The target is an SH3 domain-containing protein from a Planctomycetaceae bacterium.

Target sequence: MNIESARATCWYLALTIAVWFLADSVVEAQLVGSTAKLAKTVLLRVENDVVGQLDADTVVTIARVQGNWLWVQNAEGKAGWVQLADIKLPDATTNAPPAVSQVSQQNGYLIGWMGSVHATTLHEHIRLLSDLQKAQPREVESVIQRARLVSLQTKQLRELLESSSESSDRSIAEAKNLQELVAILRLVEAESETLQTMVLFPSSESRSKFEDAMRKTSDQLQRLARQGRAAQPEGTSD

Starting nanobody, numbered sequentially along the chain: DVQLVESGGGLVQPGGSLRLSCAASESIAGILRLAWYRQGPGEQRELVAVIFKGGTTGYADSVKGRFTISRDNAKNMVYLLMSNLRPEDTAVYYCNRNPNAPWGQGTQVTVSS

The two are predicted to dock like this:
């Protein structure tokens, strides 16, 4: 097995992991364990049975995610399934990522590699949302809310990597590599924005802008992968 | 909650121009999406234009080429520049982050000859 074949396999494994863990990974990462307000009065469901009702603006805790369904519970212990479309999503992240000091103390190469894998995962999640929209063109709000969650997670990751690149613990080369990832994450943000625009205002122009954004991100991820191969320690066997 | 207050509406002749303003009570710099909606007499509220934090914009076909949405994060303002106005643009215009957020009072735009 040559080095180029092993790197291609690594990218395919990363993509496969992204698909299998992206089942609801972005929603789970943003919502599980948090509280949210209901956007409207909703019926609570358990196995297709209506077991109760919660009023608009009720604060609920989100415990599980399964597709477009969230298992929620209010302060009084009423619990059941509601739809993702029925909650108020944050406009900005209110949950802090892992402590910045912990990230800044970690090996810059490891942070860069994990950030690259995560950036690839977010990029592929945007492609998946586009495919879902094609298959279910009337599911506009669900796709929009999922794209917003991708944007929030992308913003969180970008801010974390940007702070890490500014740490006094980083070499010039490590800081530069992290800044390149930050730039790629801005392209992922543009993918999410152009996807949402294409869904809200479908046209050949909006589709072309989305596809151009996807291509730009893909090209930069591939360039980053080639740089990683070039920078990899050679002669580890001595 | 961020409060959004619309202003700048009025009576205008067909072919005229108006600039609507949306003032935010808090910083909008972190808000991922801001939009203008309108509701004509007896009609449902419709999305007119959207602007994202990264600067991406989108427009309904009925207003594309005539309306321009912009945001000024330093002033906490969102704008809708409306040009070449038509009678069918007559509506109450609303600024909002998303359909589930609280709606403001809106600002009336009336285009009549």
């Amino acid at each position: 097995m040559n080095i180029e074949s092993a790197r291609a396999t690594c990218w395919y494994l990363a993509l496969t992991i992204a698909v299998w863990f992206l089942a609801d990974s972005v929603v789970e990462a943003q919502l599980v364990g948090s509280t949210a307000k209901l956007a409207k009065t909703v019926l609570l469901r358990v196995e297709n049975d209506v077991v109760g009702q919660l009023d608009a603006d009720t604060v609920v805790t989100i415990a599980r995610v399964q597709g477009n369904w969230l298992w929620v519970q209010n302060a009084e212990g009423k619990a059941g399934w509601v739809q993702l479309a029925d909650i108020k999503l944050p406009d900005a992240t209110t949950n802090a990522p892992p402590a910045v000091s912990q990230v800044s103390q970690q090996n810059g190469y490891l942070i860069g590699w994990m950030g690259s894998v995560h950036a690839t995962t977010l990029h592929e999640h945007i492609r998946l949302l586009s495919d879902l929209q094609k298959a279910q063109p009337r599911e506009v709000e669900s796709v929009i809310q999922r794209a917003r969650l991708v944007s929030l997670q992308t913003k969180q990751l970008r801010e974390l990597l940007e702070s890490s690149s500014e740490s006094s613990d980083r070499s010039i080369a490590e800081a530069k590599n992290l800044q390149e990832l930050v730039a790629i994450l801005r392209l992922v943000e543009a993918e999410s924005e152009t996807l949402q625009t294409m869904v809200l205002f479908p046209s050949s122009e909006s589709r072309s802008k989305f596809e151009d954004a996807m291509r730009k991100t893909s090209d930069q991820l591939q360039r980053l992968a080639r740089q990683g191969r070039a920078a990899q320690p050679e002669g580890t066997s001595d | 909650d961020v409060q959004l207050v619309e202003s700048g509406g009025g009576l205008v002749q067909p072919g005229g121009s108006l600039r609507l303003s949306c003032a935010a009570s808090e910083s909008i710099a972190g808000i991922l999406r801001l939009a203008w909606y309108r509701q004509g007499p007896g009609e449902q509220r419709e999305l007119v234009a959207v602007i994202f934090k990264g600067g991406t914009t989108g427009y309904a076909d009925s207003v594309k080429g005539r309306f321009t949405i912009s945001r000024d994060n330093a002033k906490n303002m969102v704008y809708l520049l409306m040009s070449n106005l038509r009678p069918e643009d007559t509506a109450v215009y609303y600024c909002n982050r998303n359909p589930n957020a609280p709606w403001g009072q809106g600002t009336q735009v009336t285009v009549s000859s």

All structures and outcomes here are computed predictions, and none was measured in an assay.

The first variant changed G to T at position 58 in the binder's CDR2, where glycine had grazed the target's T197 and F201. The result was a large predicted loss. No reliable binding pose emerged, perhaps because a branched side chain could not fit so close to the target's surface.

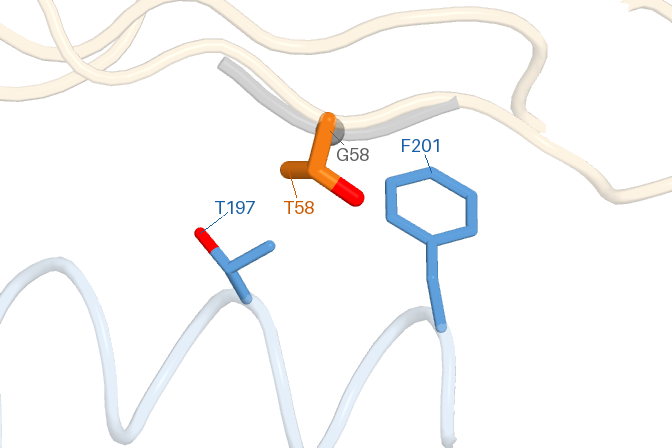
G to T at position 58, overlaid on the earlier pose near the target's T197 and F201, with the old side chain gray, the new one orange and target residues blue. The close-ups each come from a single predicted structure, whose polar contacts are dashed; the text goes by what most predictions agree on, which may be fewer bonds.

Next came G to S at both positions 54 and 58. The backbone of G54 had hydrogen-bonded to the target's E193, while G58 lay by T197 and F201. This pair was predicted to be strongly deleterious. Again the binder found no convincing placement. Serine is small, but it lacks glycine's backbone freedom, which either site may have needed.

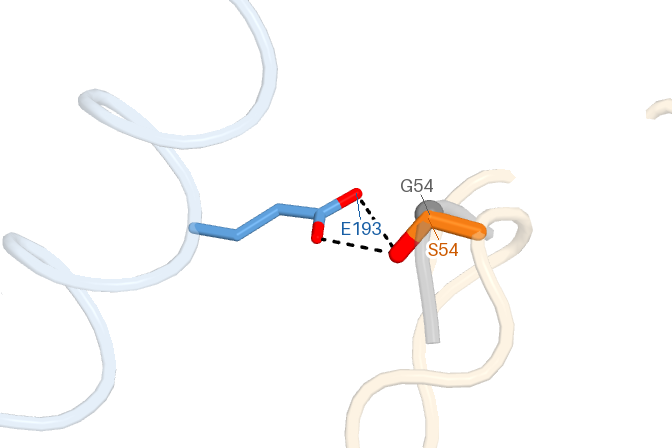
G to S at position 54, with the target's E193.

In CDR1, G to N at position 30 was combined with L to W at position 32. The glycine had brushed the target's D91 and A92, and the leucine had rested against L152. Together they gave a predicted gain and became the template. W32 lay against the target's R148, where a broad aromatic ring could suit arginine's flat, charged end, while N30 only skimmed D91. The binder's R33 and D1 also gained salt bridges to the target's E141 and K88, so the benefit may have been spread around.

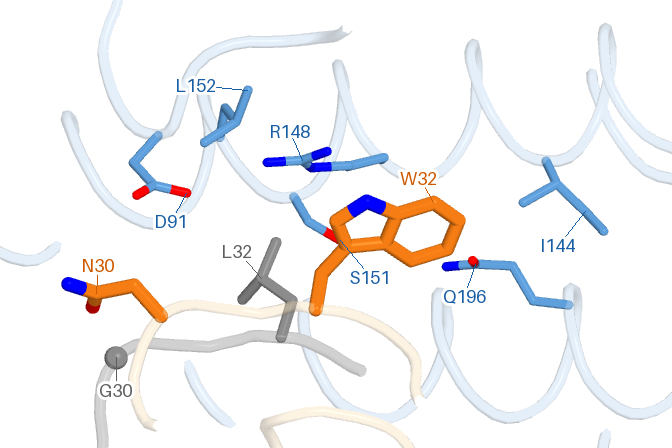
L to W at position 32 and G to N at position 30, with target residues including D91, R148 and L152.

A single mutation followed, F to Y at position 52, whose CDR2 ring had sat against E193 and Q196 on a target helix. Adding that hydroxyl brought a large predicted loss. The complex could no longer be modelled with confidence, suggesting that the site had no room or no partner for a polar tip.

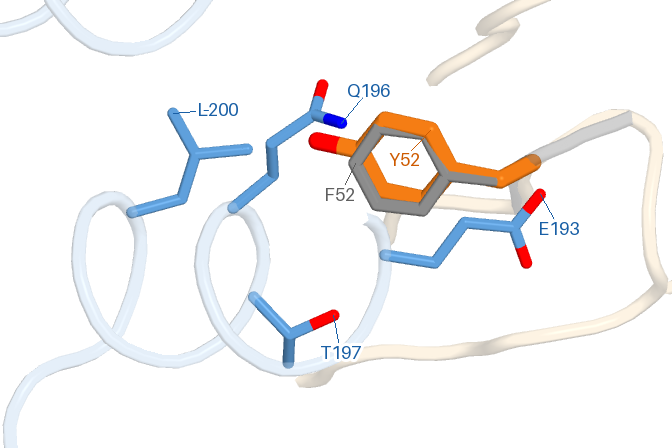
F to Y at position 52, overlaid on the earlier pose by the target's E193, Q196, T197 and L200.

Its neighbor was changed from K to E at position 53, where the lysine had made only slight contact with the target's E193. The charge reversal was predicted to be beneficial and joined the template. E53 formed a salt bridge with the target's K155. With R148 and R158 also in that region, an acid probably suited the positive surroundings better than a base.

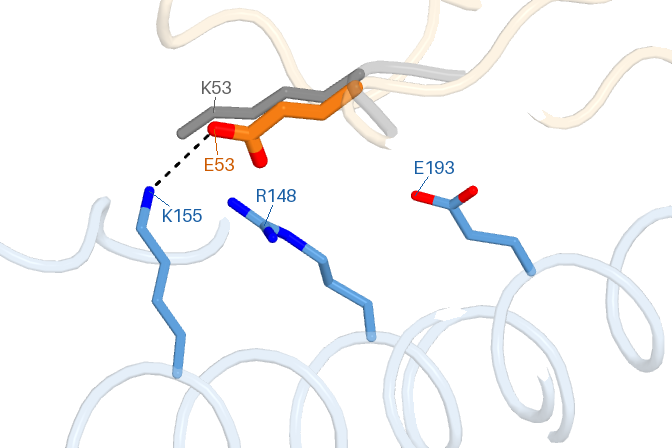
K to E at position 53, with the target's R148, K155 and E193.

Three CDR2 mutations then came together: F to M at position 52, T to R at position 56 and G to L at position 58. F52 had leaned on the target's E193 and Q196, T56 had hydrogen-bonded to E193 through backbone and side chain, and G58 had grazed T197 and F201. The predicted loss was large. L58 pressed against T197 and F201 and R56 hydrogen-bonded to Q196, but M52 hardly reached the target and the pose shifted. The binder lost the bond from G54 to E193 and the salt bridge from K64 to E205. The added bulk may have pushed the loop out of place.

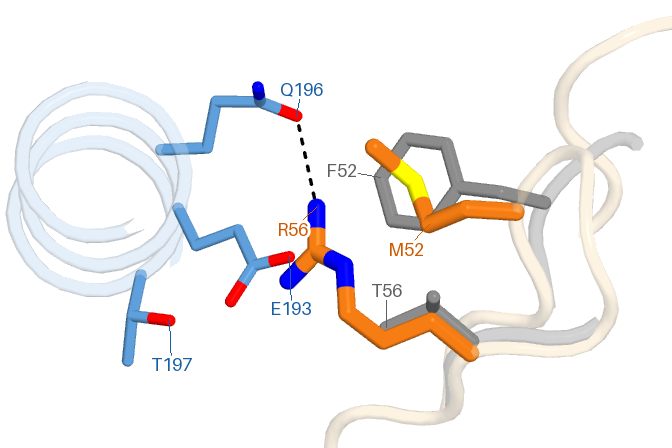
T to R at position 56 and F to M at position 52 near the target's E193, Q196 and T197, with the old binder overlaid on the new pose.

Another variant paired W to L at position 32 with N to G at position 98 in CDR3. In the template, W32 lay against the target's I144 and R148, and N98 had no lasting contact. The pair was predicted to be neutral and was not kept. L32 returned to the target's L152, and the binder's N30 gained a hydrogen bond to K155, though T56 lost its backbone bond to E193. Tryptophan therefore did not seem essential, at least in this combination.

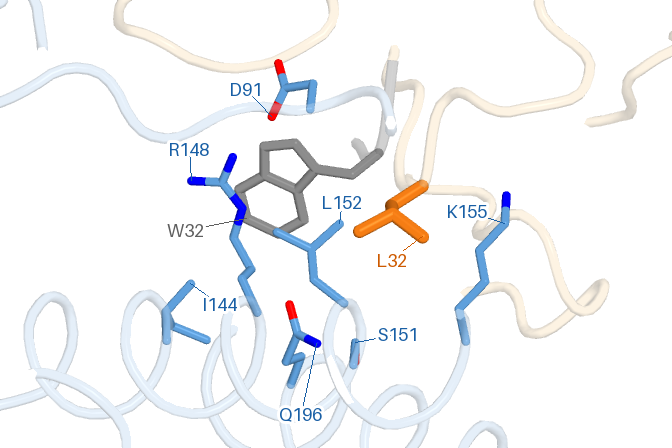
W to L at position 32, with target residues including I144, R148 and L152.

I to S at position 31, R to M at position 33 and P to R at position 99 were tried together. Neither I31 nor P99 had consistently met the target, and in this comparison R33 only brushed its I144 and L200. The prediction was essentially unchanged, so the template stayed. S31 and R99 remained clear of the target and M33 skimmed L200. These side chains probably contributed too little for the swaps to matter.

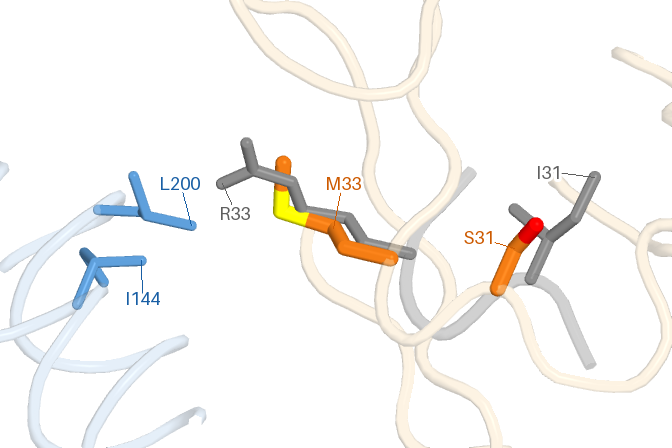
R to M at position 33 and I to S at position 31, with the target's I144 and L200.

The next set was W to F at position 32, G to R at position 55 and G to P at position 58. W32 had covered the target's I144 and R148, while the glycines lay lightly against E193 and against T197 and F201, respectively. It was predicted to be highly deleterious. F32 met R148 and S151, R55 found no regular partner, and P58 sat against T197 and F201. The pose moved and the binder's T56 lost its backbone bond to E193. Proline was the likeliest cause given the earlier results at position 58, though it was not tested alone.

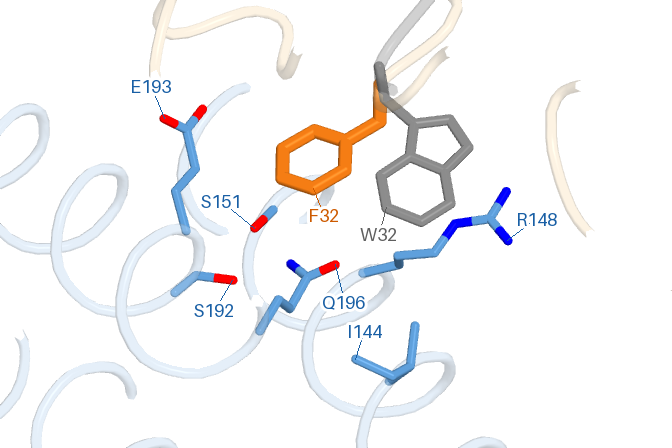
W to F at position 32, with target residues including I144, R148 and S151.

W to L at position 32 and E to K at position 53 were then combined with N to D at position 100 in CDR3. The old residues had contacted the target's I144 and R148, its K155, and its A39, respectively. A predicted loss followed. L32 again met L152, and D100 added contact with the target's K88, including a backbone hydrogen bond. K53, however, gave up the salt bridge and sat near the target's positive R158. That repulsion was a plausible cause, consistent with the earlier reversal at this position.

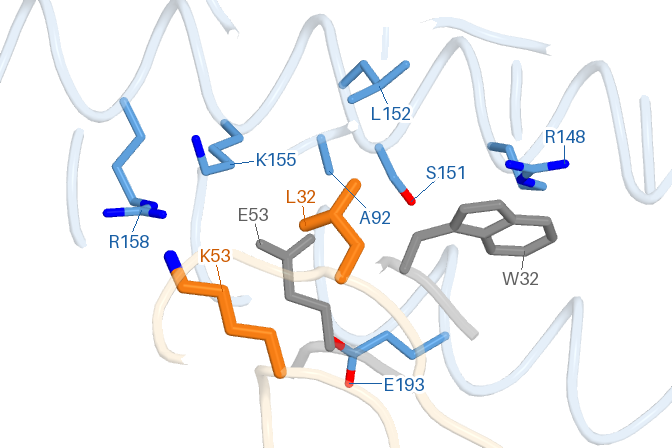
W to L at position 32 and E to K at position 53, with target residues including R148, L152, K155 and R158.

Mutations in all three CDRs came next: I to S at position 31, G to F at position 55 and A to G at position 101. Of the old residues, only G55 had reached the target, just grazing E193. This variant showed a predicted gain and became the template. S31 brushed the target's D91, F55 still only skimmed E193, and G101 stayed clear. Elsewhere, the binder's F52 extended its contact to T197, and E53 added a salt bridge to R148. The new side chains' own contacts did not explain the gain, which may have come from how the loops settled.

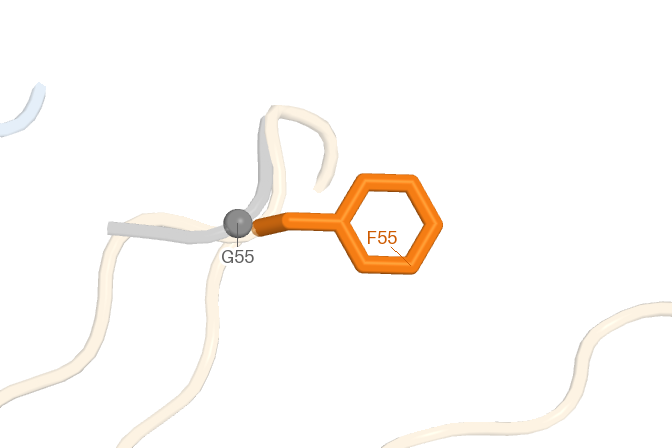
G to F at position 55, with no target residue near enough to be drawn.

In CDR3, R to I at position 97 replaced an arginine that had formed a salt bridge with D91 in a target loop. On its own, it was predicted to be deleterious. I97 did not engage the target, and the bridges from the binder's R33 to E141 and from E53 to R148 also disappeared. A long, positive side chain probably helped anchor this side of the interface.

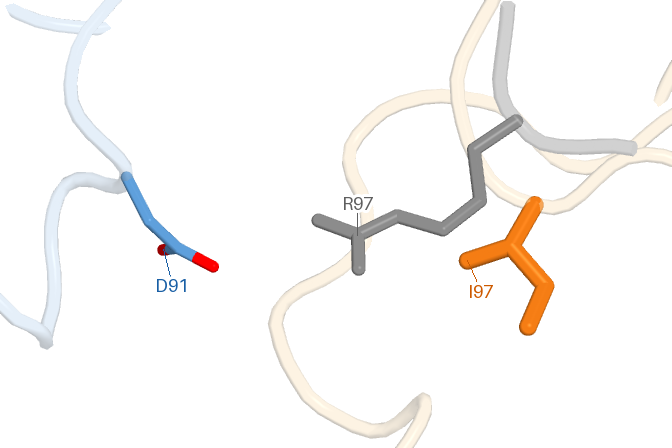
R to I at position 97, with the target's D91.

T to I at position 56 was tried with G to I at position 58. The threonine had hydrogen-bonded to the target's E193, and the glycine had bordered T197 and F201. The predicted loss was severe. No dependable pose remained. Isoleucine lacks threonine's hydroxyl, and at position 58 it probably crowded the target, so either mutation could have been responsible.

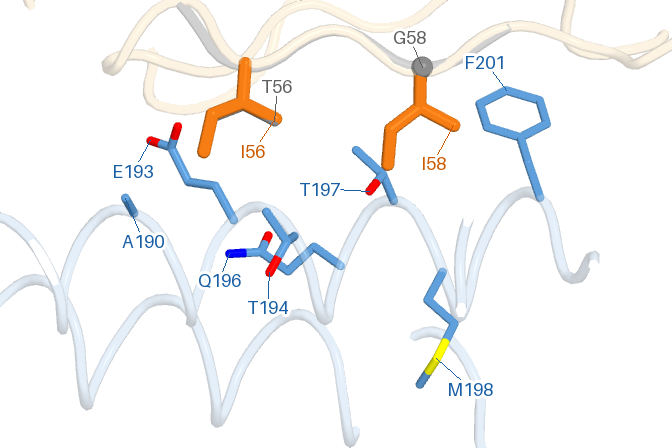
T to I at position 56 and G to I at position 58, overlaid on the earlier pose near target residues including E193, T197 and F201.

R to P at position 33 came with F to V at position 55. In this template R33 bridged to the target's E141, and F55 lightly touched E193. The combination was predicted to be strongly deleterious. P33 met the target's R148 and V55 lost contact. The binder's W32 left I144 for L89 and P90, while F52 lost T197 and E53 lost R148. Since methionine had been tolerated at position 33 in an earlier template, proline's backbone constraint may have mattered more than the missing charge.

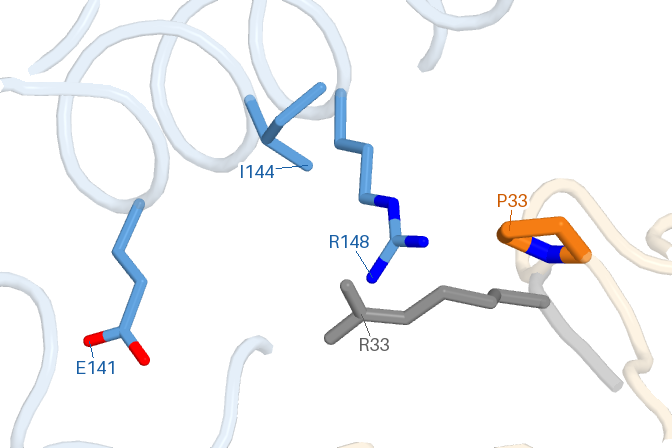
R to P at position 33, with the target's E141, I144 and R148.

Arginines were then introduced by S to R at position 31, T to R at position 56 and Y to R at position 59. S31 had brushed the target's D91, T56 had hydrogen-bonded to E193, and Y59 had grazed F201. This produced a large predicted loss. R31 and R56 did form salt bridges with D91 and E193, and R59 still skimmed F201. But the binder's R33 lost E141 and sat near the like-charged R148, while W32 lost I144 and F52 lost T197. The new bridges apparently could not make up for the disturbed fit.

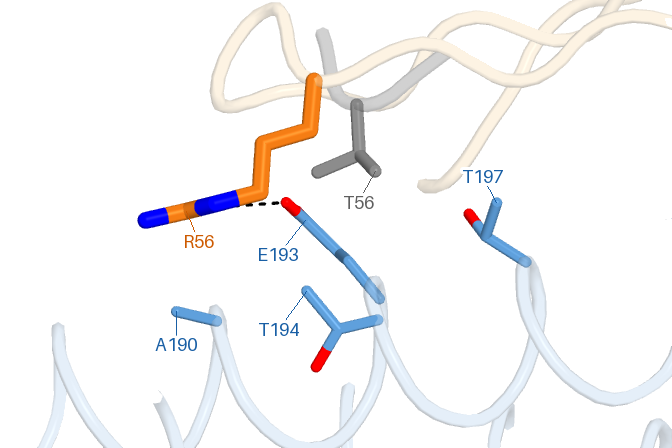
T to R at position 56, with the target's A190, E193, T194 and T197.

The best design overall carried N30, S31, W32, E53, F55 and G101. It represented a large predicted gain over the start, with a confidently modelled interface.

Final sequence: DVQLVESGGGLVQPGGSLRLSCAASESIANSWRLAWYRQGPGEQRELVAVIFEGFTTGYADSVKGRFTISRDNAKNMVYLLMSNLRPEDTAVYYCNRNPNGPWGQGTQVTVSS

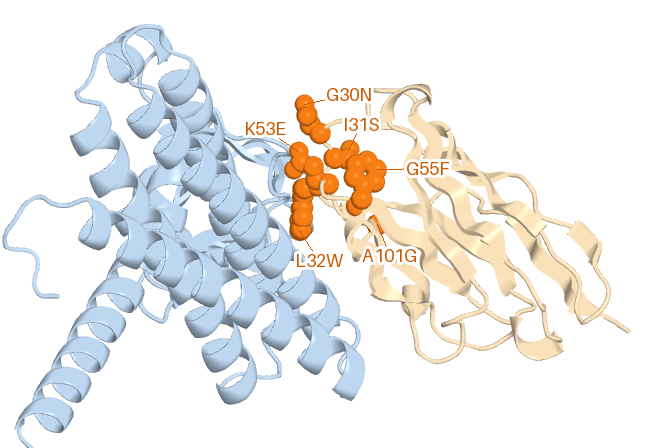
The final complex, with the target pale blue, the binder pale orange and the side chains that differ from the start as orange spheres.

The predictions favor a binder whose CDR2 fits closely along the target's surface from E193 to F201. That means phenylalanine at position 52 against E193, Q196 and T197, G54 and T56 hydrogen-bonding to E193, and glycine at position 58. The binder's L47, V50 and A60 supply nonpolar contact with the target's L200 and F201, although they were never varied.

Around that core, the predictions favor complementary charges: an acid at position 53 for the target's R148 and K155, and arginine at position 97 for D91. The binder's R33 and K64 also pair with E141 and E205, though R33 seemed replaceable. Position 32 appears to suit a large hydrophobic residue, either tryptophan against the target's I144 and R148 or leucine against L152.

The clearest things to avoid are tyrosine at position 52, lysine at position 53 and any side chain at position 58, where every replacement came with a large predicted loss. Replacing T56 or putting proline at position 33 also looks risky, although those mutations were only seen alongside others.